# Tuning a helical minibinder against a DUF1573 protein

The target is a DUF1573 domain-containing protein from a Flavobacteriales bacterium: MRIVGILVLAVSLISCGGETEQVSTEVVNNPNSAGTEANQDVPTMEFSEPLYDFGDIAQGDRVNYNFTFTNNGTSDLVIASAKGSCGCTVPDWPKRPIKPGETSEIKVEFNSTGKKGKQHKKVTIVANTQPSKNVIAIQGNVIAPVSE

The starting design is a minibinder of 94 residues: DWKIYRREFFRIMLNILRKFIREYKRLAPKGLTKEEVLRLQREGRGLMRRAYREIAKKLSKKDRKRLYKILLKALRILDELAEKYIRKVMRRAQ

The two are predicted to dock like this:
Amino acid sequence: MRIVGILVLAVSLISCGGETEQVSTEVVNNPNSAGTEANQDVPTMEFSEPLYDFGDIAQGDRVNYNFTFTNNGTSDLVIASAKGSCGCTVPDWPKRPIKPGETSEIKVEFNSTGKKGKQHKKVTIVANTQPSKNVIAIQGNVIAPVSE
Amino acid sequence: DWKIYRREFFRIMLNILRKFIREYKRLAPKGLTKEEVLRLQREGRGLMRRAYREIAKKLSKKDRKRLYKILLKALRILDELAEKYIRKVMRRAQ
Repeated sequence: MRIVGILVLAVSLISCGGETEQVSTEVVNNPNSAGTEANQDVPTMEFSEPLYDFGDIAQGDRVNYNFTFTNNGTSDLVIASAKGSCGCTVPDWPKRPIKPGETSEIKVEFNSTGKKGKQHKKVTIVANTQPSKNVIAIQGNVIAPVSE
Repeated sequence: DWKIYRREFFRIMLNILRKFIREYKRLAPKGLTKEEVLRLQREGRGLMRRAYREIAKKLSKKDRKRLYKILLKALRILDELAEKYIRKVMRRAQ
């Protein structure tokens, strides 16, 4: 997973009341296996292939691809949104929590109608990861015999 | 009417290109050779020129010239795709 560095956890951004830092706990800094941030039990969204090259297609063709990912973190992964750039949609993505170790997929669709030439379309997935934005993409070339 | 014939011709050119791309994608994993890509290219070019001749019969001299420019662009695209696919086939054979 070459995009592991895009791990952002929106849920773990729950910063707590400040006083507590020195202490909310005499107990404070000892509890978690992953340090003092709420992100020690942070899920991850690790894609086996974060960039899909659909090659050449004829204008008007639709591209469908399922990006497979695994939650290699220690807590449930929750996806808040998944959006693509113009012409690229995410018709299906998991709405239920994805458990640690579980593999799932994001379905991406690209409609090449009205497009021509090289394409690079990003899909941004917001989840309770750190960082919270996880980016995947498709790319390829749309062939058309002429511009109108 | 020029617009109708232009749209019909564009659709045919696009379909020929689509068929060429799809045949390449279907055959490449099975060990497509350079000679087979050249054969597909020749077939596509022939189809494009035949479609031009048939539609051009229905057009004025001015509109035949306009359609011919579209044919030349479609042929160039097909030839460029074929050249690209030949290079890919030759690299895989190494």

The site joins two parts of the target. One is the stretch from F54 to D61, which includes the acidic D56 and D61. The other is the end of the chain, where a strand carrying N141 and I143 leads into a tail running from A144 to E148.

The binder meets them with helices 1 and 3. Its F10, M13, L14, L17 and I77 gather around the target's P145, while its I21 and L81 touch I143. Its K25, K84 and Y85 engage D56, and its R18 and R22 pair with D61.

Nothing here is measured: the structures are computed, and each effect on binding reflects how a structure prediction model judges the interface. Every round makes one swap in the reference, the best design so far, and is compared with it.

## Around V146, I143 and A58

Round 1 makes the swap K73→V in helix 3, and the variant is predicted to bind much more weakly. The binder's lysine lies against V146 in the target's tail, and with valine there the model cannot place the binder with confidence. Valine is short, uncharged and less comfortable in a helix, so reach, charge or helix stability could each be involved. The starting design remains the reference.

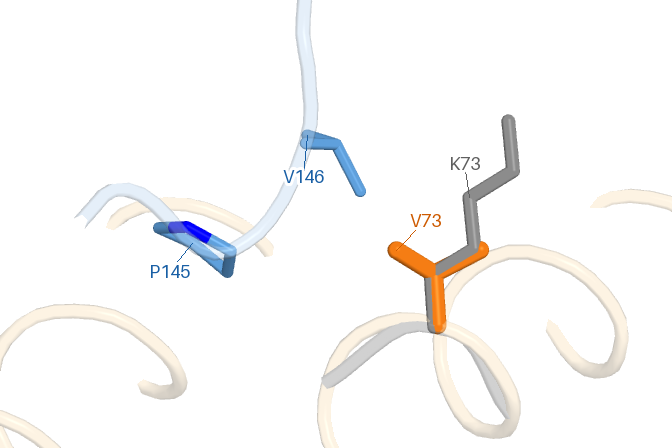
K73→V laid onto the earlier pose near P145 and V146, with the old side chain in gray, the new one in orange and target residues in blue. Each close-up shows one of several predicted models, with close polar atoms joined by dashes; a bond that most other predictions lack is treated as absent in the text.

In round 2, I21→H in helix 1 is expected to hurt badly. The isoleucine touches both D56 and I143, spanning the two parts of the site, and the histidine variant has no reliable docking arrangement. A flat, polar ring is probably a poor substitute for a branched hydrocarbon beside the target's I143. I21 stays.

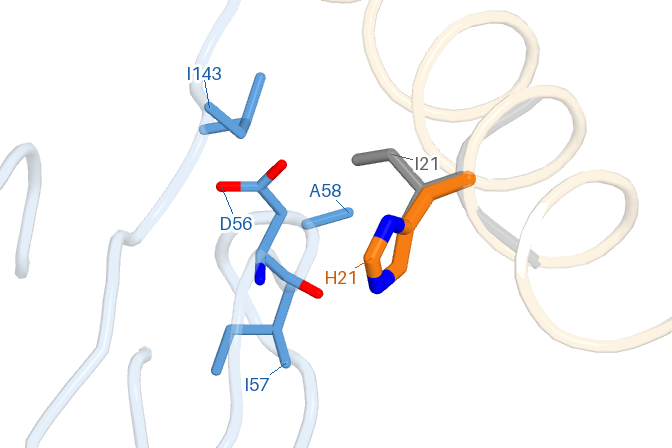
I21→H laid onto the earlier pose, with the target's D56, I57, A58 and I143.

Round 3 tries L81→K, and predicted binding is far weaker. The leucine reaches from helix 3 to the target's I143, but with lysine the complex becomes too uncertain to read contacts from. A likely cost is bringing a charged group, which needs water or a partner, into a hydrophobic contact. The swap is dropped.

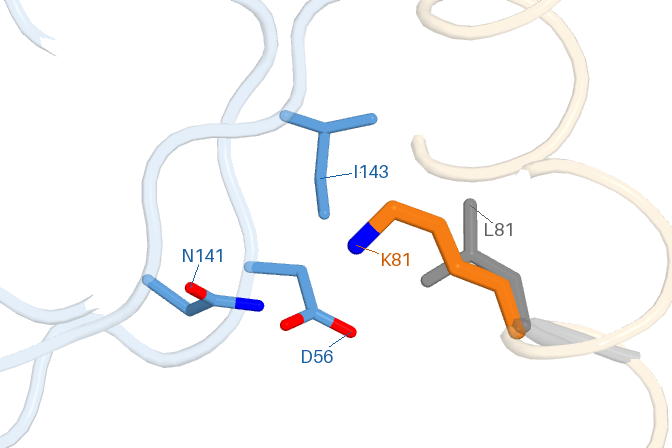
L81→K laid onto the earlier pose, near the target's D56, N141 and I143.

L14→F, in round 4, is predicted to bind much more weakly. From helix 1, leucine touches the target's A58, Q59 and P145, whereas phenylalanine keeps only A58 and P145. The binder's F10, M13 and L17 also lose touch with P145, although its R6 and K73 make new contacts with E148. The larger ring seems to disturb the cluster around the proline, and contacts at the tip of the tail do not compensate. Leucine is retained.

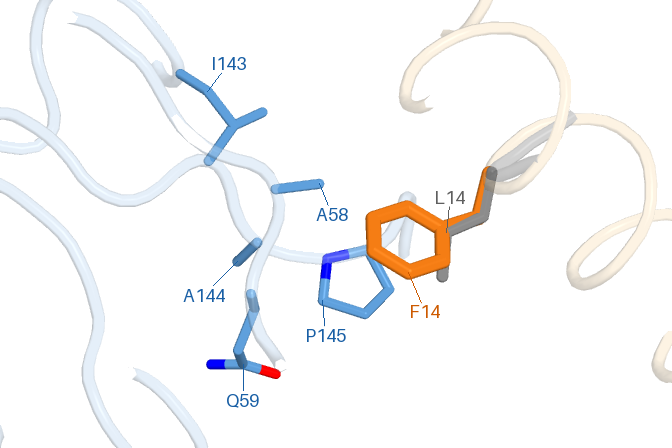
L14→F, with the old binder laid onto the new pose beside the target's A58, Q59, I143, A144 and P145.

## The target's tail and D56

Round 5 returns to the binder's position 73 with K73→M, which is expected to hurt severely. Where lysine rests against the target's V146, methionine leaves the binder without a dependable placement. Methionine is long, flexible and at home in helices, so the shape of valine alone is unlikely to explain round 1. Both replacements remove the positive charge, which may matter near the acidic end of the target. K73 stays.

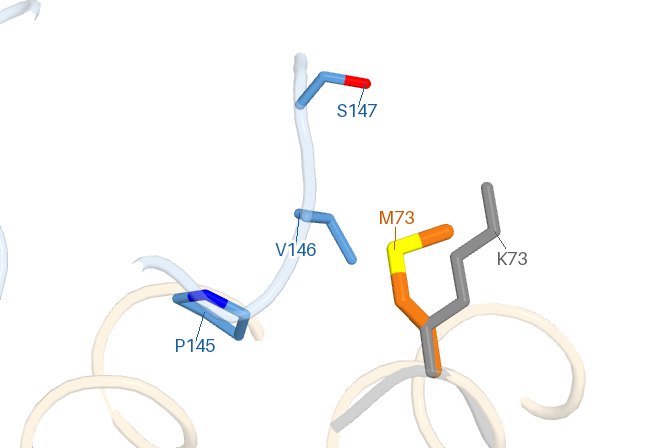
K73→M laid onto the earlier pose, next to the target's P145, V146 and S147.

With Y85→N in round 6, the design is predicted to bind far more weakly. This helix 3 tyrosine lays its ring against the target's D56 and hydrogen bonds to it, and the asparagine variant yields no trustworthy model of the complex. Asparagine can donate a hydrogen bond too, but it probably lacks the reach and surface to do the same job. The reference is unchanged.

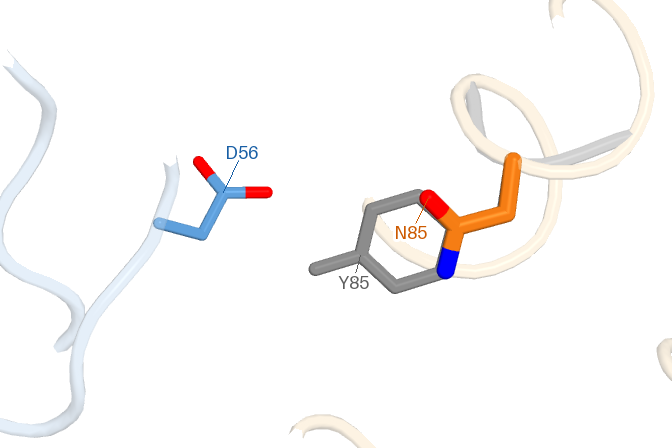
Y85→N laid onto the earlier pose, beside the target's D56.

Round 7 brings F10→Y in helix 1, and the design is predicted to bind more tightly. Phenylalanine makes only nonpolar contact, with the target's P145 and V146. Tyrosine stays against P145 and, while the V146 contact drops out, adds hydrogen bonds to Q59 and the P145 backbone. The added hydroxyl plausibly helps in this design by linking the two parts of the site. This variant becomes the reference.

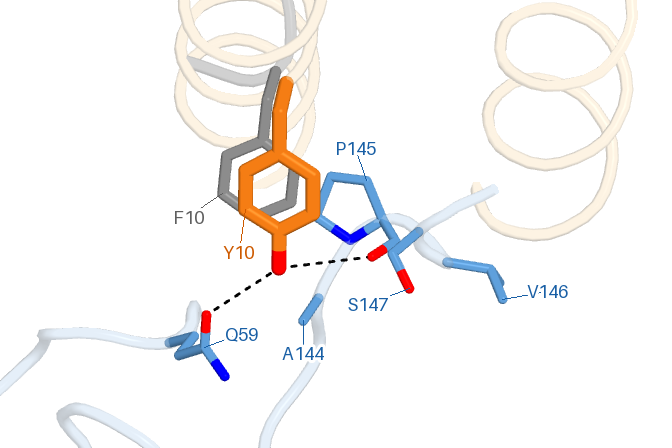
F10→Y among the target's Q59, A144, P145, V146 and S147.

## Along helix 3

The swap in round 8, L71→F, is expected to hurt greatly. Neither leucine nor phenylalanine makes a consistent contact with the target, yet the binder settles in a different position. Direct contacts do not explain the result, though a bulkier side chain might alter how the binder's helices fit together. L71 is kept.

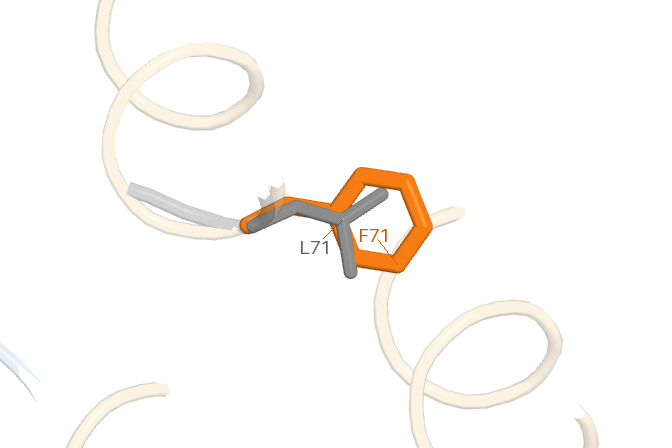
L71→F, with the old binder laid onto the new pose and no target residue close enough to draw.

Round 9 tests L81→V, and predicted binding is again much weaker. The shorter valine only grazes the target's I143, and the binder's Y85, a helical turn away, loses both its hydrogen bond and its packing with D56. New contacts from the binder's I21 to I57 and A58, and from R6 to E148, do not make up for this. Together with the lysine result, this suggests that position 81 needs both a nonpolar side chain and enough length to reach I143. Leucine stays.

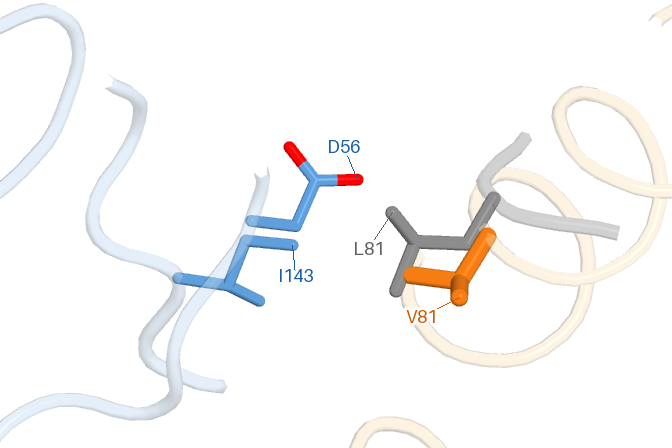
L81→V beside the target's D56 and I143.

In round 10, A74→N is predicted to make binding much tighter. Alanine has no lasting contact with the target, but asparagine reaches P145 and hydrogen bonds to the backbone of V146. Elsewhere, the binder's R6 meets S147, and its I21 extends to I57 and A58. A loop leaves backbone groups free for partners, so a small amide is probably well suited to holding this tail in place. The design with Y10 and N74 is now the reference.

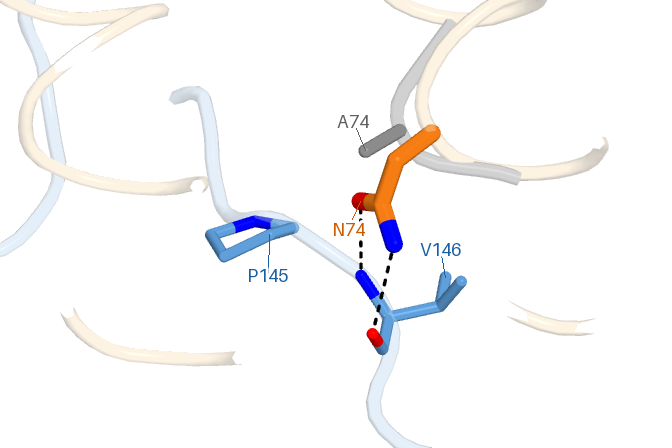
A74→N next to the target's P145 and V146.

## The binder's periphery and the interface rim

Round 11 reverses a charge in helix 1 with E8→K, and predicted binding is about the same. Neither side chain engages the target in a sustained way, which may be why the charge makes so little difference. The reference keeps E8.

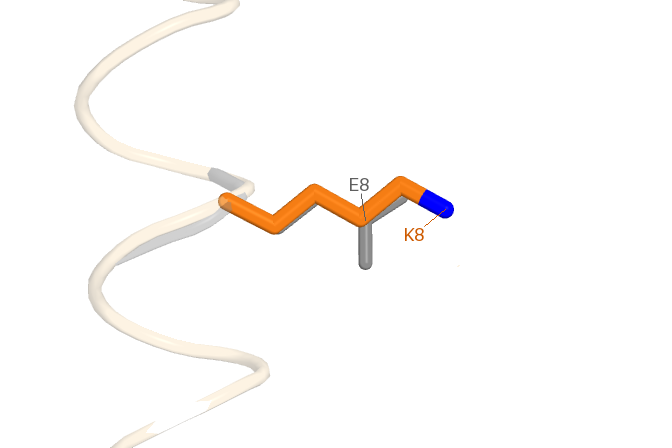
E8→K, with the old binder laid onto the new pose and no target residue within drawing range.

L32→I, in round 12, is expected neither to help nor to hurt. The position lies in a binder loop, with no regular target contact before or after, and the side chains are alike in size and chemistry. L32 stays.

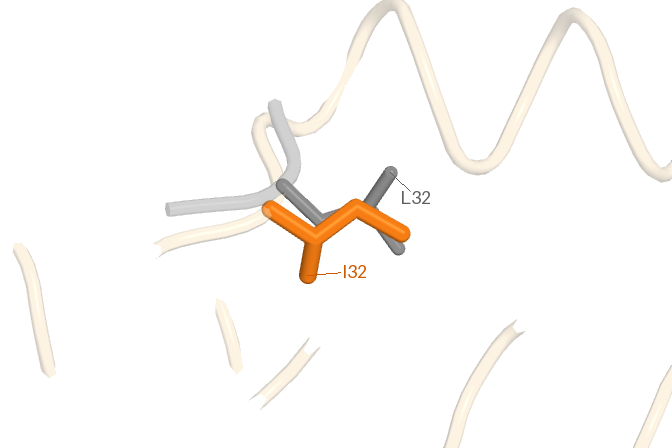
L32→I, with no target residue near enough to show.

Round 13 makes I70→K in helix 3, with little change in predicted binding. In the current reference, isoleucine rests against the target's S147 and E148. Lysine still touches E148 and hydrogen bonds to the backbone of both residues. However, the binder's K73 loses its packing and backbone hydrogen bond with E148, and R6 leaves S147. The new contacts appear to replace existing ones, and the swap is not carried forward.

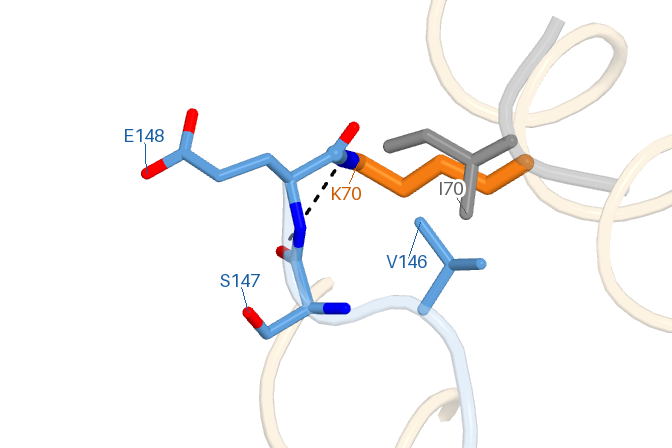
I70→K near the target's V146, S147 and E148.

## Helix 1, facing D56 to D61

After R22→A in round 14, the design is predicted to bind about as tightly as before. The arginine's salt bridge to the target's D61 disappears, alanine offers nothing in its place, and the binder's I21 loses contact with A58. The bridge may be dispensable because the binder's R18 also pairs with D61. With no gain, R22 remains.

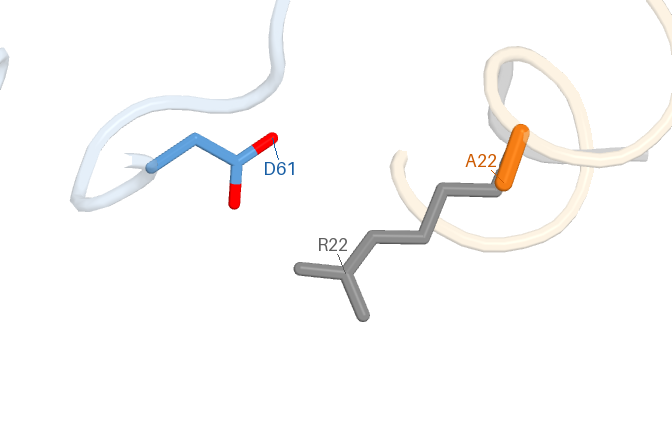
R22→A beside the target's D61.

Round 15 tries Y10→V, which leaves predicted binding essentially level. By now the tyrosine hydrogen bonds to the target's Q59 and touches P145, V146 and S147, and valine keeps only P145 and S147. The binder's I77 picks up V146, while R6 loses S147 and M13 loses P145. So the hydroxyl that seemed useful in round 7 is not required here. Perhaps N74 now secures the tail well enough, though valine is not tested without it. The reference retains Y10.

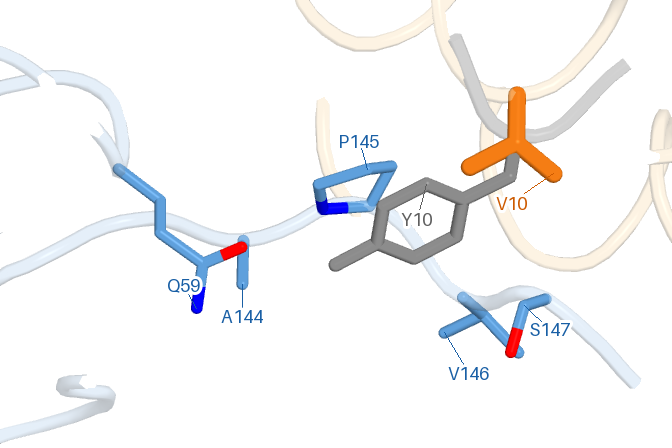
Y10→V among the target's Q59, A144, P145, V146 and S147.

I21→M, in round 16, is expected to hurt. Methionine touches the same target residues as isoleucine: D56, I57, A58 and I143. The losses come elsewhere, as the binder's K25 gives up its hydrogen bond to the F54 backbone, Y10 leaves V146 and R6 leaves S147. Given the histidine result, this position seems to want nonpolar character and also the compact shape of isoleucine, which stays.

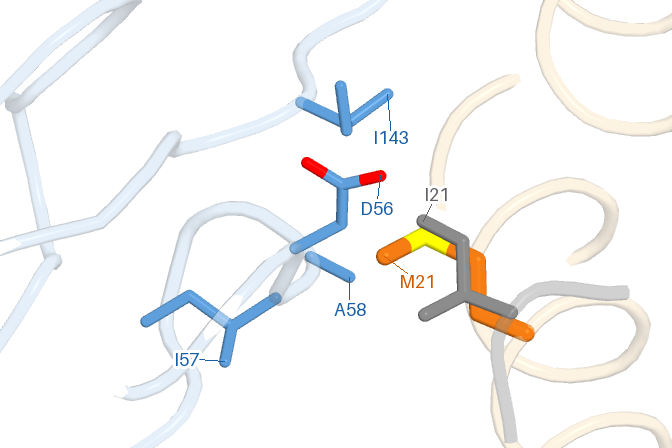
I21→M against the target's D56, I57, A58 and I143.

Round 17 makes R18→E, and the variant is predicted to bind more weakly. Arginine touches the target's A58, hydrogen bonds to the Q59 backbone and forms a salt bridge with D61. Glutamate keeps only the A58 contact and puts a negative charge close to D61. Unlike round 14, this swap adds likely repulsion and removes a backbone bond, and either could contribute to the decline. R18 is kept.

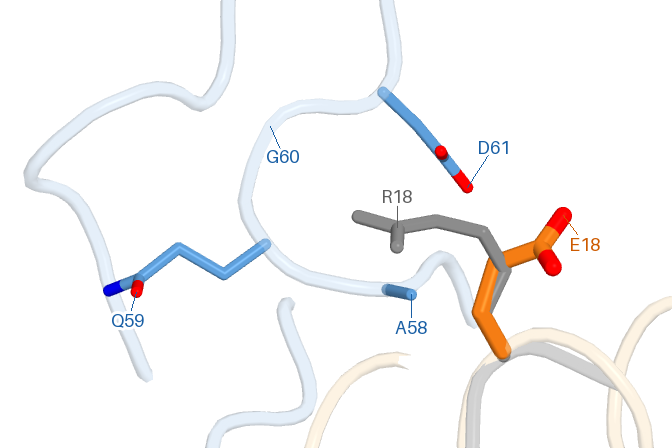
R18→E near the target's A58, Q59, G60 and D61.

## The whole interface

The best design is the reference from round 10, carrying F10→Y and A74→N. Its interface is modelled with confidence, and it is predicted to bind much more tightly than the starting design.

Its sequence is: DWKIYRREFYRIMLNILRKFIREYKRLAPKGLTKEEVLRLQREGRGLMRRAYREIAKKLSKKDRKRLYKILLKNLRILDELAEKYIRKVMRRAQ

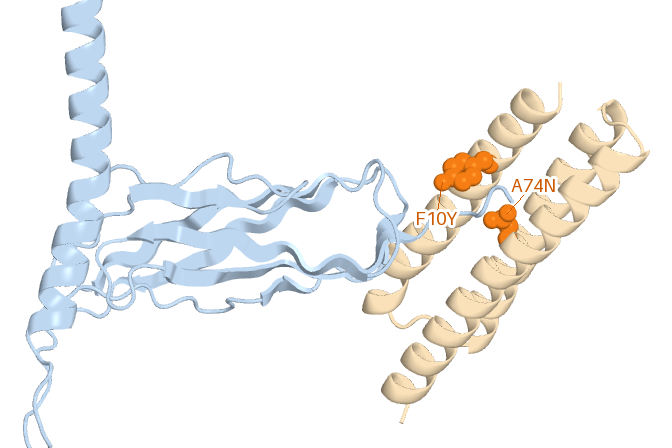
The final complex, with the target in pale blue, the binder in pale orange and the side chains that differ from the start as orange spheres.

The predictions favor a closely fitted nonpolar center. On the binder, that means isoleucine at 21 and leucine at 81 against the target's I143, and leucine at 14 beside P145. The binder's M13, L17 and I77 complete the surroundings of that proline, though they are not tested.

Around this center, the predictions favor polar groups with specific partners. Asparagine at binder position 74, bonding to the target's V146 backbone, gives the largest gain. Lysine is preferred at 73 beside the acidic tail, tyrosine at 85 against D56, and arginine at 18 between the Q59 backbone and D61. Tyrosine at 10 improves on phenylalanine, although valine does about as well once N74 is present. Positions 8, 22, 32 and 70 tolerate the swaps tried.

The changes to avoid, by these predictions, are polar or charged groups facing the target's I143, an acid at binder position 18, a nonpolar replacement for K73 and a short one for Y85. Staying hydrophobic is not enough either: extra bulk at 14 or 71, a shorter side chain at 81 and methionine at 21 are all expected to weaken binding.